# Mutations in a minibinder directed at CFA/III pilin

## The starting design

The starting design is a helical minibinder of 69 residues, modelled against CFA/III pilin from Escherichia coli. All structures and binding effects described here come from computation, and none has been measured.

Target sequence: GSHMDSRTVSELVTNTNTIRVAMKDAYQRDGKYPDYQAPLSLTADSIKTDSTGIAVAQLVQLGKLTPDEARNGISGDYIGIGGAITSSGSTINKGFAMELNGLSQEQCRSILGQVGDNWEYVAVGTSPSGSYDALSAGAVNMLAATDNTTILRSLAANGQVSLTAEKILKTCTATVNSITLASR

Starting binder: DLERYLEGFRQFLAYLQNQLDSGKITEEEMEYYARSYIERQVEFAAEDDPEFAERLRREMMEVYERFRR

Predicted starting complex, target first:
Amino acid sequence: GSHMDSRTVSELVTNTNTIRVAMKDAYQRDGKYPDYQAPLSLTADSIKTDSTGIAVAQLVQLGKLTPDEARNGISGDYIGIGGAITSSGSTINKGFAMELNGLSQEQCRSILGQVGDNWEYVAVGTSPSGSYDALSAGAVNMLAATDNTTILRSLAANGQVSLTAEKILKTCTATVNSITLASR
Amino acid sequence: DLERYLEGFRQFLAYLQNQLDSGKITEEEMEYYARSYIERQVEFAAEDDPEFAERLRREMMEVYERFRR
């Protein structure tokens, strides 16, 4: 019902913030964030023992994230995390990105409204459950120019624009949508 | 909402098949990823309705078997 849907979106948004804190705590000392490894092998059991480099599994095993917090409560997939580039010409992941797949139009727009201006990079795509199209393309380029429908906020010049209601209503227009959030 | 889950799984299997055809995964990885998908979706569904989750497991296994024939 709508009560369960509303709680699910709010919990996912809360979990994105928990993951952001956990990522910075776990990897900031390393001077770089890990490259994307697709979380296709993860279950509630395997996340506790996976050694293939999947970031949310590493966070769970470090005690910085619970398995439930690592899961996208809308799609049932584990949240994909990969590296992000913050300066021109660099190949070092000084940022990280997460991808929330499998979102309806309403869920996608609600998440955008709740995350607001809290993330330095915000993009919308069409990854269904099981897919992580933004992360699979390589490290997310946080310097990409913004537009009205796809890359809504970025580190490009003048790219730190507010996610207004008008802007949100022009995006998340597919049957299945996805959101990519990135931070330094 | 059984059909939403099954359609999602069919799309995932199509993705895995493309990865297999391009040599990015092996036959063993195809099966492992497909079964992992089923398991995590069943886990997800079981939080609300364990009886539905077991029906979902059976239906997804049938979809996988037909896909691989």
């Amino acid at each position: 019902g709508s009560h369960m849907d509303s709680r699910t979106v709010s919990e996912l948004v809360t979990n994105t913030n928990t993951i952001r804190v956990a990522m910075k705590d776990a990897y900031q000392r390393d001077g770089k964030y890990p490259d994307y490894q697709a979380p296709l092998s993860l279950t509630a059991d395997s996340i506790k023992t996976d050694s293939t480099g999947i970031a949310v599994a590493q966070l769970v095993q470090l005690g910085k994230l619970t398995p439930d917090e690592a899961r996208n409560g809308i799609s049932g997939d584990y949240i994909g995390i990969g590296g992000a580039i913050t300066s021109s010409g660099s190949t070092i992941n000084k940022g990280f990105a997460m991808e929330l797949n499998g979102l309806s139009q309403e869920q996608c727009r609600s998440i955008l409204g709740q995350v607001g201006d809290n993330w330095e990079y915000v993009a919308v795509g069409t990854s269904p459950s099981g897919s992580y199209d933004a992360l699979s393309a390589g490290a997310v380029n946080m310097l990409a120019a913004t537009d009205n429908t796809t890359i809504l906020r970025s580190l490009a010049a003048n790219g730190q624009v507010s996610l207004t209601a008008e802007k949100i209503l022009k995006t998340c227009t597919a049957t299945v949508n996805s959101i990519t959030l990135a931070s330094r | 909402d059984l059909e939403r889950y099954l359609e999602g799984f069919r799309q995932f299997l199509a993705y895995l098949q493309n990865q297999l055809d391009s040599g990015k995964i092996t036959e063993e990885e195809m099966e492992y990823y497909a079964r992992s998908y089923i398991e995590r979706q069943v886990e997800f569904a079981a939080e609300d309705d364990p009886e539905f989750a077991e029906r979902l497991r059976r239906e997804m296994m049938e979809v996988y078997e037909r896909f691989r024939r």

The binder lays its second helix across a surface made mostly of loops. Its Tyr32, Tyr33 and Ser36 gather around target Ser41, while Tyr33 and the first helix's Phe12 meet target Leu40. Binder Phe12 and Tyr37 reach target Gly130. Further along, binder residues 39 to 47 face the target stretches from Leu40 to Ala44 and from Asp68 to Tyr78.

Each trial mutates the running best, initially this design, and is judged against it. Residues in headings belong to the binder.

## Trial 1: tyrosine in place of Phe44, aspartate in place of Glu47

This pair is predicted to be very harmful and is dropped. Phe44, on the second helix, lies against target Gly73, Ile74 and Gly76. Tyrosine hydrogen-bonds to the Gly73 backbone and touches target Arg71, but leaves Ile74 and Gly76. Meanwhile, the shorter aspartate loses the salt bridge from Glu47 to Arg71. Either loss could contribute.

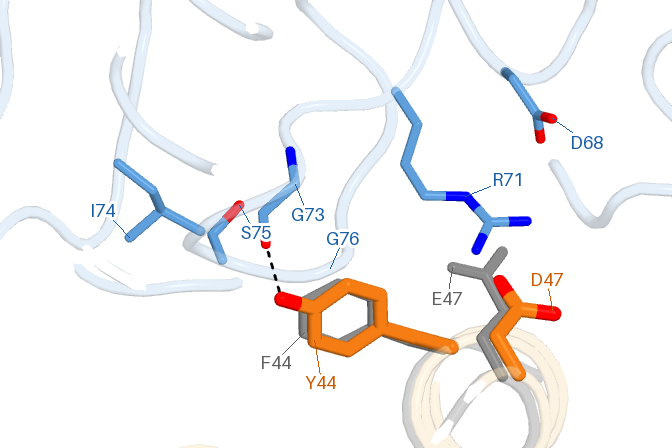
Tyrosine in place of Phe44 and aspartate in place of Glu47 near target Arg71 and Gly73, with old side chains gray, new ones orange and target residues blue. These views use one predicted model apiece and draw its polar contacts as dashes; the text goes by what most predictions agree on, which may be fewer bonds.

## Trial 2: phenylalanine in place of Tyr37

The mutation is predicted to be harmless, but brings no gain and is not kept. Without its hydroxyl, this second-helix ring still rests on target Gly130 but no longer on Ser129, suggesting that the latter contact adds little.

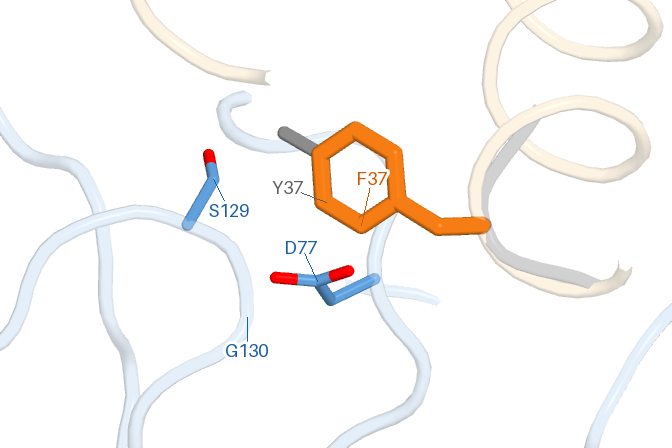
Phenylalanine in place of Tyr37, with target Asp77, Ser129 and Gly130.

## Trial 3: glutamine in place of Glu39

Predicted affinity rises, and this variant becomes the running best. Both side chains lean from the second helix onto target Thr43, so the contacts do not explain the gain. Glutamine keeps the shape without the charge, which may suit a site where glutamate has no salt-bridge partner.

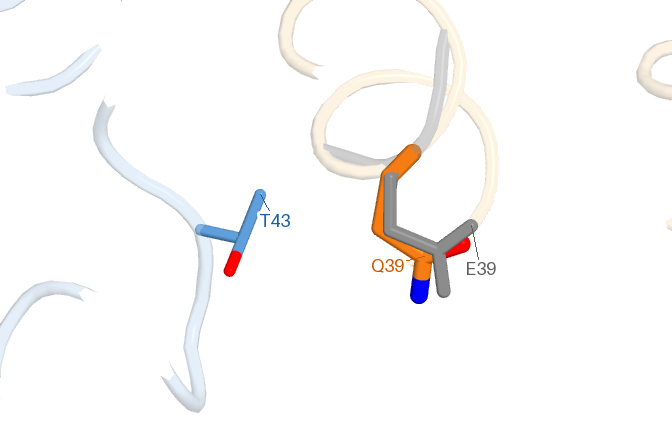
Glutamine in place of Glu39, beside target Thr43.

## Trial 4: leucine in place of Gln19, lysine in place of Arg35

The predicted effect is neutral, and neither mutation is retained. Position 19 on the first helix and position 35 on the second make no lasting contact with the target, before or after. Binder Ser36 gains a hydrogen bond to the backbone of target Ser41, without evident benefit.

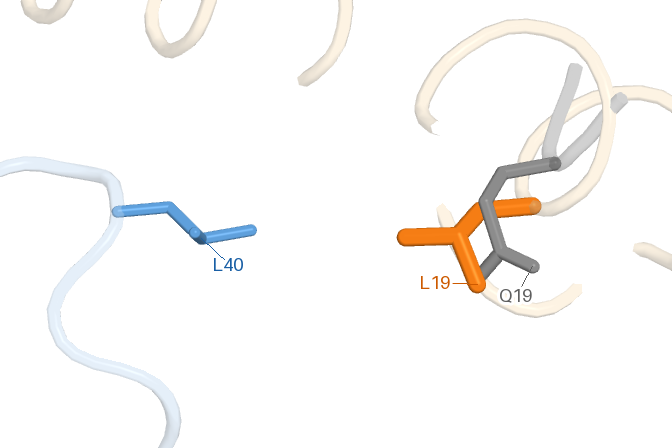
Leucine in place of Gln19, with target Leu40.

## Trial 5: arginine in place of Tyr33, methionine in place of Phe44

This variant is far inferior by the score and is discarded. In the running best, Tyr33 covers target Leu40 and Ser41, and Phe44 spans target Gly73 to Gly76. Flat rings plausibly suit these loops better than flexible or charged chains, but the variant cannot be placed reliably, and the two effects cannot be separated.

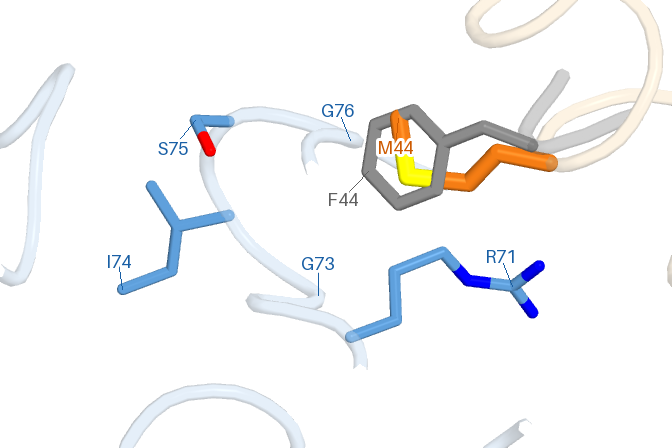
Methionine in place of Phe44, with target Arg71 and Gly73 to Gly76.

## Trial 6: lysine in place of Glu62

Predicted affinity holds steady, and the running best stands. Position 62 lies on the third helix, where neither side chain engages the target, which probably explains why reversing the charge matters so little.

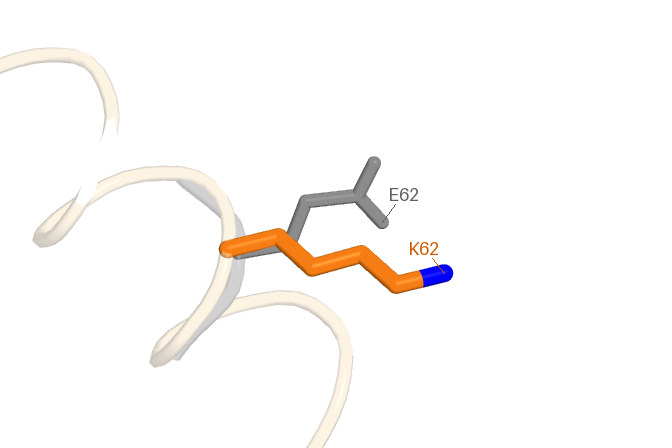
Lysine in place of Glu62, with no target residue near enough to be drawn.

## Trial 7: histidine in place of Phe12 and of Tyr32

Together the histidines are predicted to be harmless, though they are not adopted. His12 gives up the phenylalanine's contact with target Leu40, but stays on Gly130 and hydrogen-bonds to its backbone. His32 rests on target Ser41 as tyrosine did, and binder Arg40 adds packing against target Leu42. Polar rings appear acceptable here, perhaps because the new contacts offset the lost one.

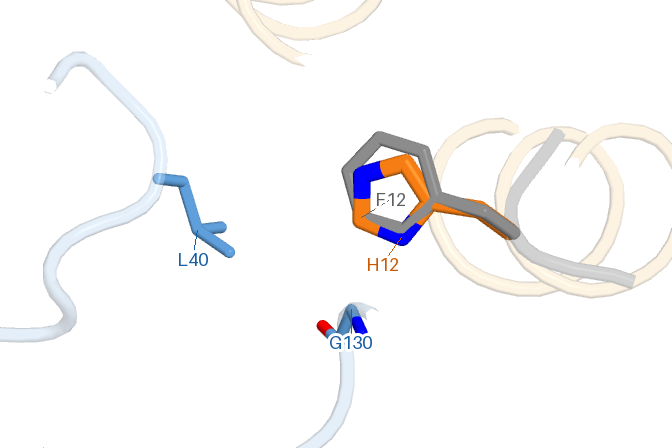
Histidine in place of Phe12, with target Leu40 and Gly130.

## Trial 8: lysine in place of Tyr5, glutamate in place of Gly8

The predicted effect is positive, and both mutations join Gln39 in the running best. Neither original first-helix residue holds the target; afterwards Lys5 remains clear of it and Glu8 only grazes target Ser129. The contacts therefore offer little explanation. Replacing a flexible glycine could steady the helix, as could pairing opposite charges a turn apart, but neither mutation is tested alone.

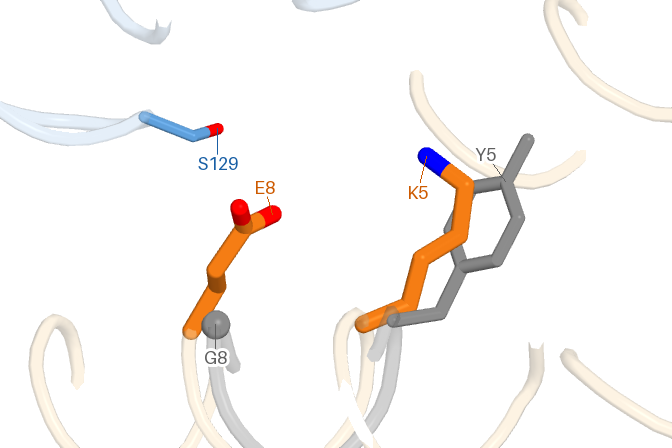
Glutamate in place of Gly8 and lysine in place of Tyr5, with target Ser129.

## Trial 9: glutamine in place of Glu43, aspartate in place of Glu47

By the score this variant is level with the running best, which stays. On the second helix, Gln43 preserves the glutamate's packing and backbone hydrogen bond at target Ala44, and adds a hydrogen bond to target Asp45. Asp47, like Glu47, forms a salt bridge with target Arg71 while lying near the similarly charged Asp68.

Nearby, binder Gln41 gains packing and a backbone hydrogen bond at target Gly76, and Phe44 trades target Gly73, Ile74 and Ser75 for Asp77. Aspartate can evidently serve at position 47, so it need not be the cause of the loss in trial 1.

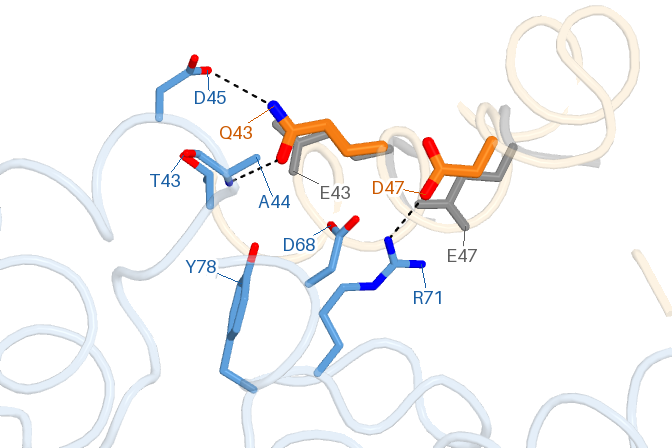
Glutamine in place of Glu43 and aspartate in place of Glu47, with target Ala44, Asp45, Asp68 and Arg71.

## Trial 10: tryptophan in place of Phe44

Predicted affinity falls, and phenylalanine stays. The larger ring touches target Arg71 and Gly73 but abandons Ile74, Ser75 and Gly76. New contacts from the binder's Arg40 backbone to target Arg71, and from binder Gln41 to target Gly76, do not compensate. Tyrosine shifted similarly in trial 1, suggesting that enlarged rings fit this glycine-containing loop less well.

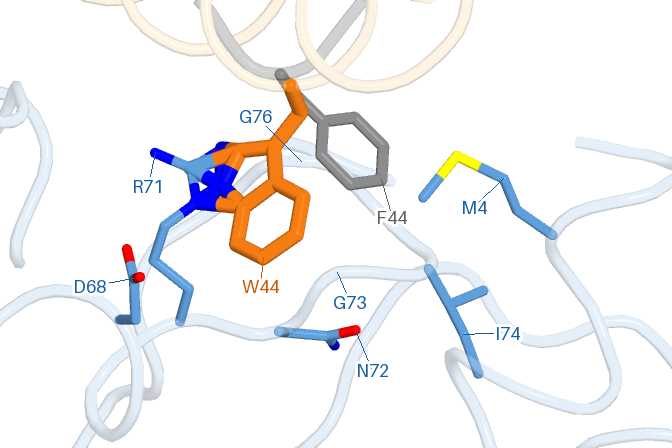
Tryptophan in place of Phe44, with target Arg71, Gly73, Ile74 and Gly76.

## Trial 11: alanine in place of Tyr32, tyrosine in place of Glu47

The predicted effect is strongly negative, and the pair is set aside. Alanine is too short to keep the ring's contact with target Ser41. Uncharged Tyr47 forfeits the salt bridge, merely brushing target Arg7 and Arg71, and binder Phe44 slips off target Ile74 and Ser75. Both ends of the second helix's contact surface suffer, so neither mutation can be singled out.

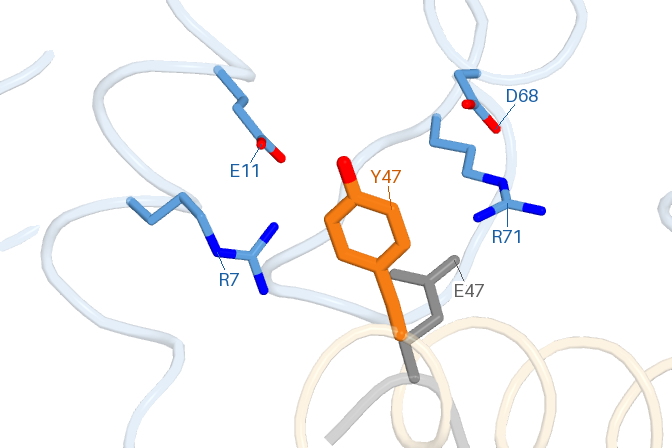
Tyrosine in place of Glu47, with target Arg7, Glu11, Asp68 and Arg71.

## Trial 12: leucine in place of Phe12, lysine in place of Arg40

Predicted affinity falls sharply, so the running best is unchanged. Phe12 ordinarily touches target Leu40 and Gly130. Arg40, in the middle of the second helix, hydrogen-bonds to the backbone of target Leu40 and Leu42, forms a salt bridge with Asp77 and lies against Tyr78.

Lysine retains the charge but lacks the flat guanidinium group that can serve several partners at once. That is a plausible cause, although leucine may contribute and the variant's position on the target is uncertain.

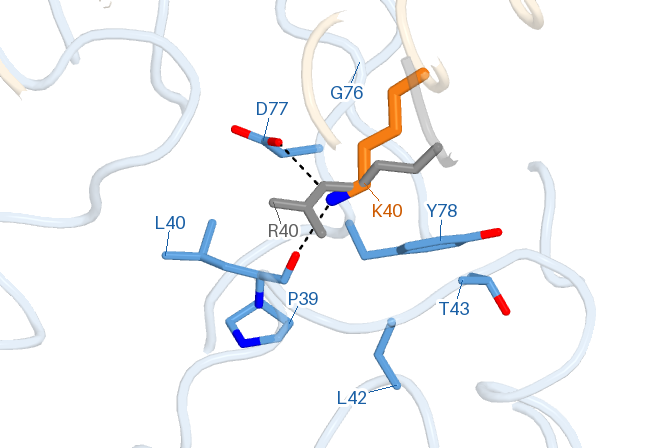
Lysine in place of Arg40, with target Leu40, Leu42, Asp77 and Tyr78.

## Trial 13: leucine in place of Gln41, arginine in place of Glu43

These mutations are predicted to be severely harmful and are not carried forward. Gln41 and Glu43 tie the second helix to the backbone of target Ser75 and Ala44, respectively. Leucine's side chain cannot hydrogen-bond, and arginine replaces an acceptor with a long, positive donor. No dependable arrangement emerges to show which matters more.

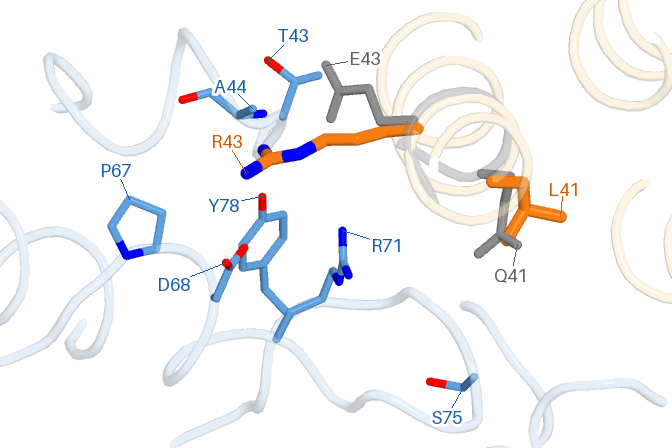
Arginine in place of Glu43 and leucine in place of Gln41, laid onto the earlier design's pose, with target Ala44, Arg71 and Ser75.

## Trial 14: phenylalanine in place of Tyr15

The predicted effect is negligible, and tyrosine remains. Either ring on the first helix only skims target Leu40, so the hydroxyl seems to have little role at the interface.

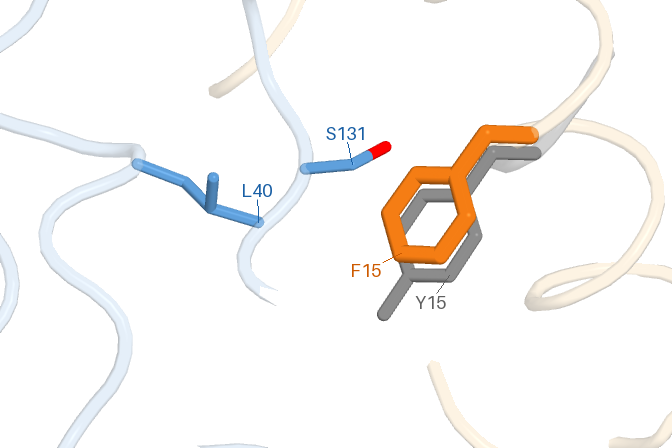
Phenylalanine in place of Tyr15, with target Leu40 and Ser131.

## Trial 15: glutamine in place of Tyr37, tyrosine in place of Gln41

The variant is markedly inferior by the score and is dropped. In the running best, Tyr37 hydrogen-bonds to target Ser129 and Gln41 to the backbone of target Ser75; the variant has no trustworthy binding position. Since the Tyr37 hydroxyl was dispensable in trial 2, the likelier causes are the missing ring at 37, a bulky ring displacing the amide at 41, or both.

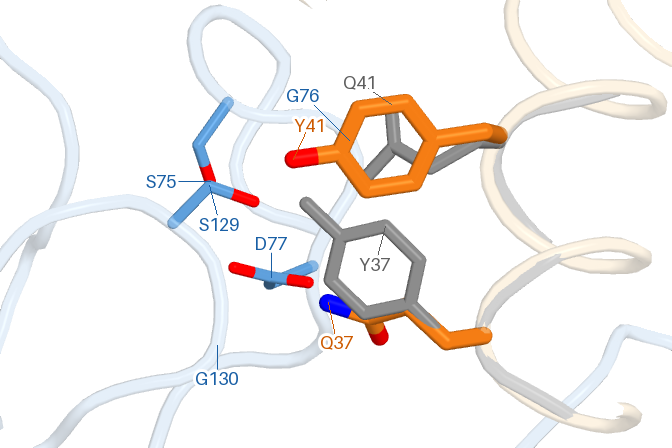
Tyrosine in place of Gln41 and glutamine in place of Tyr37, laid onto the earlier design's pose, with target Ser75, Ser129 and Gly130.

## Trial 16: phenylalanine in place of Tyr33, lysine in place of Glu43

A large negative effect is predicted, and neither mutation is kept. The modelled complex is too uncertain to yield new contacts. Phenylalanine preserves the ring that meets target Leu40 and Ser41, whereas lysine cannot accept a hydrogen bond from the backbone of target Ala44. With trials 9 and 13, this suggests that position 43 suits an acceptor better than a positive charge, though the lost Tyr33 hydroxyl may also matter.

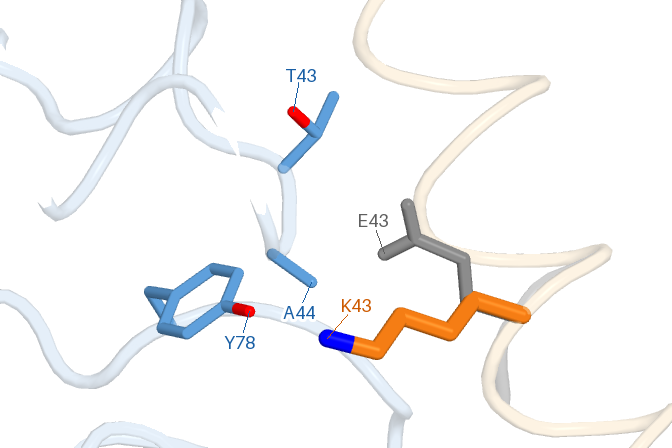
Lysine in place of Glu43, laid onto the earlier design's pose, with target Thr43, Ala44 and Tyr78.

## Trial 17: methionine in place of Arg40

Predicted affinity falls steeply, and arginine is retained. Methionine is long and flexible, but can neither donate hydrogen bonds to the backbone of target Leu40 and Leu42 nor pair with Asp77. The variant finds no convincing placement. As this mutation stands alone, it supports Arg40 as a central anchor.

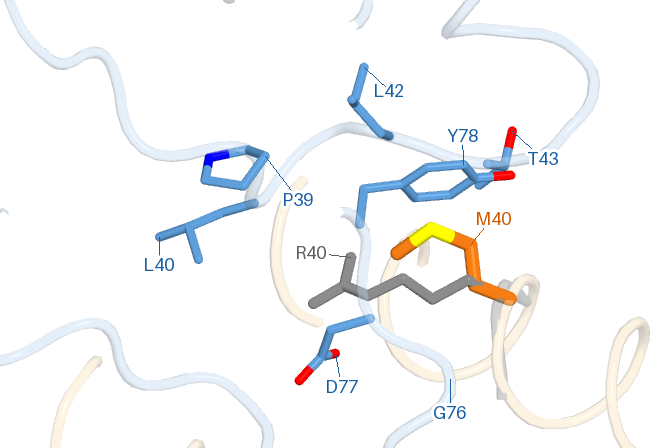
Methionine in place of Arg40, laid onto the earlier design's pose, with target Leu40, Leu42, Asp77 and Tyr78.

## The final design

The best design comes from trial 8 and carries lysine in place of Tyr5, glutamate in place of Gly8 and glutamine in place of Glu39. It is far superior to the start by the score, and its interface is predicted with confidence. The modelled contacts now include hydrogen bonds from binder Ser36 to the backbone of target Ser41, and from binder Asp48 to target His3.

Final binder: DLERKLEEFRQFLAYLQNQLDSGKITEEEMEYYARSYIQRQVEFAAEDDPEFAERLRREMMEVYERFRR

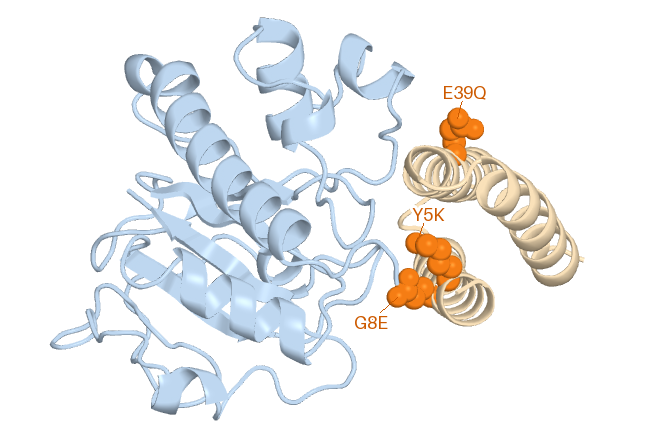
The whole final complex, with the target pale blue, the binder pale orange and side chains that differ from the start as orange spheres.

## What the target wants from a binder

The predictions favor a helix that offers hydrogen bonds to the target's loop backbone and lays rings against those loops. The clearest requirements are arginine at binder position 40, reaching target Leu40, Leu42 and Asp77, and phenylalanine at 44, along target Gly73 to Gly76. Methionine at 40 and tryptophan at 44 each lower predicted affinity on their own.

Evidence from paired mutations is less certain. It favors glutamine at binder position 41, glutamate or glutamine at 43, an acidic residue at 47 facing target Arg71, and rings at 12, 32, 33 and 37. It argues against lysine at 40, leucine or tyrosine at 41, positive charge at 43, and tyrosine or methionine at 44.

The predicted gains come from leaving those anchors intact, placing neutral glutamine at 39 beside target Thr43, and combining Lys5 with Glu8 on the binder's first helix.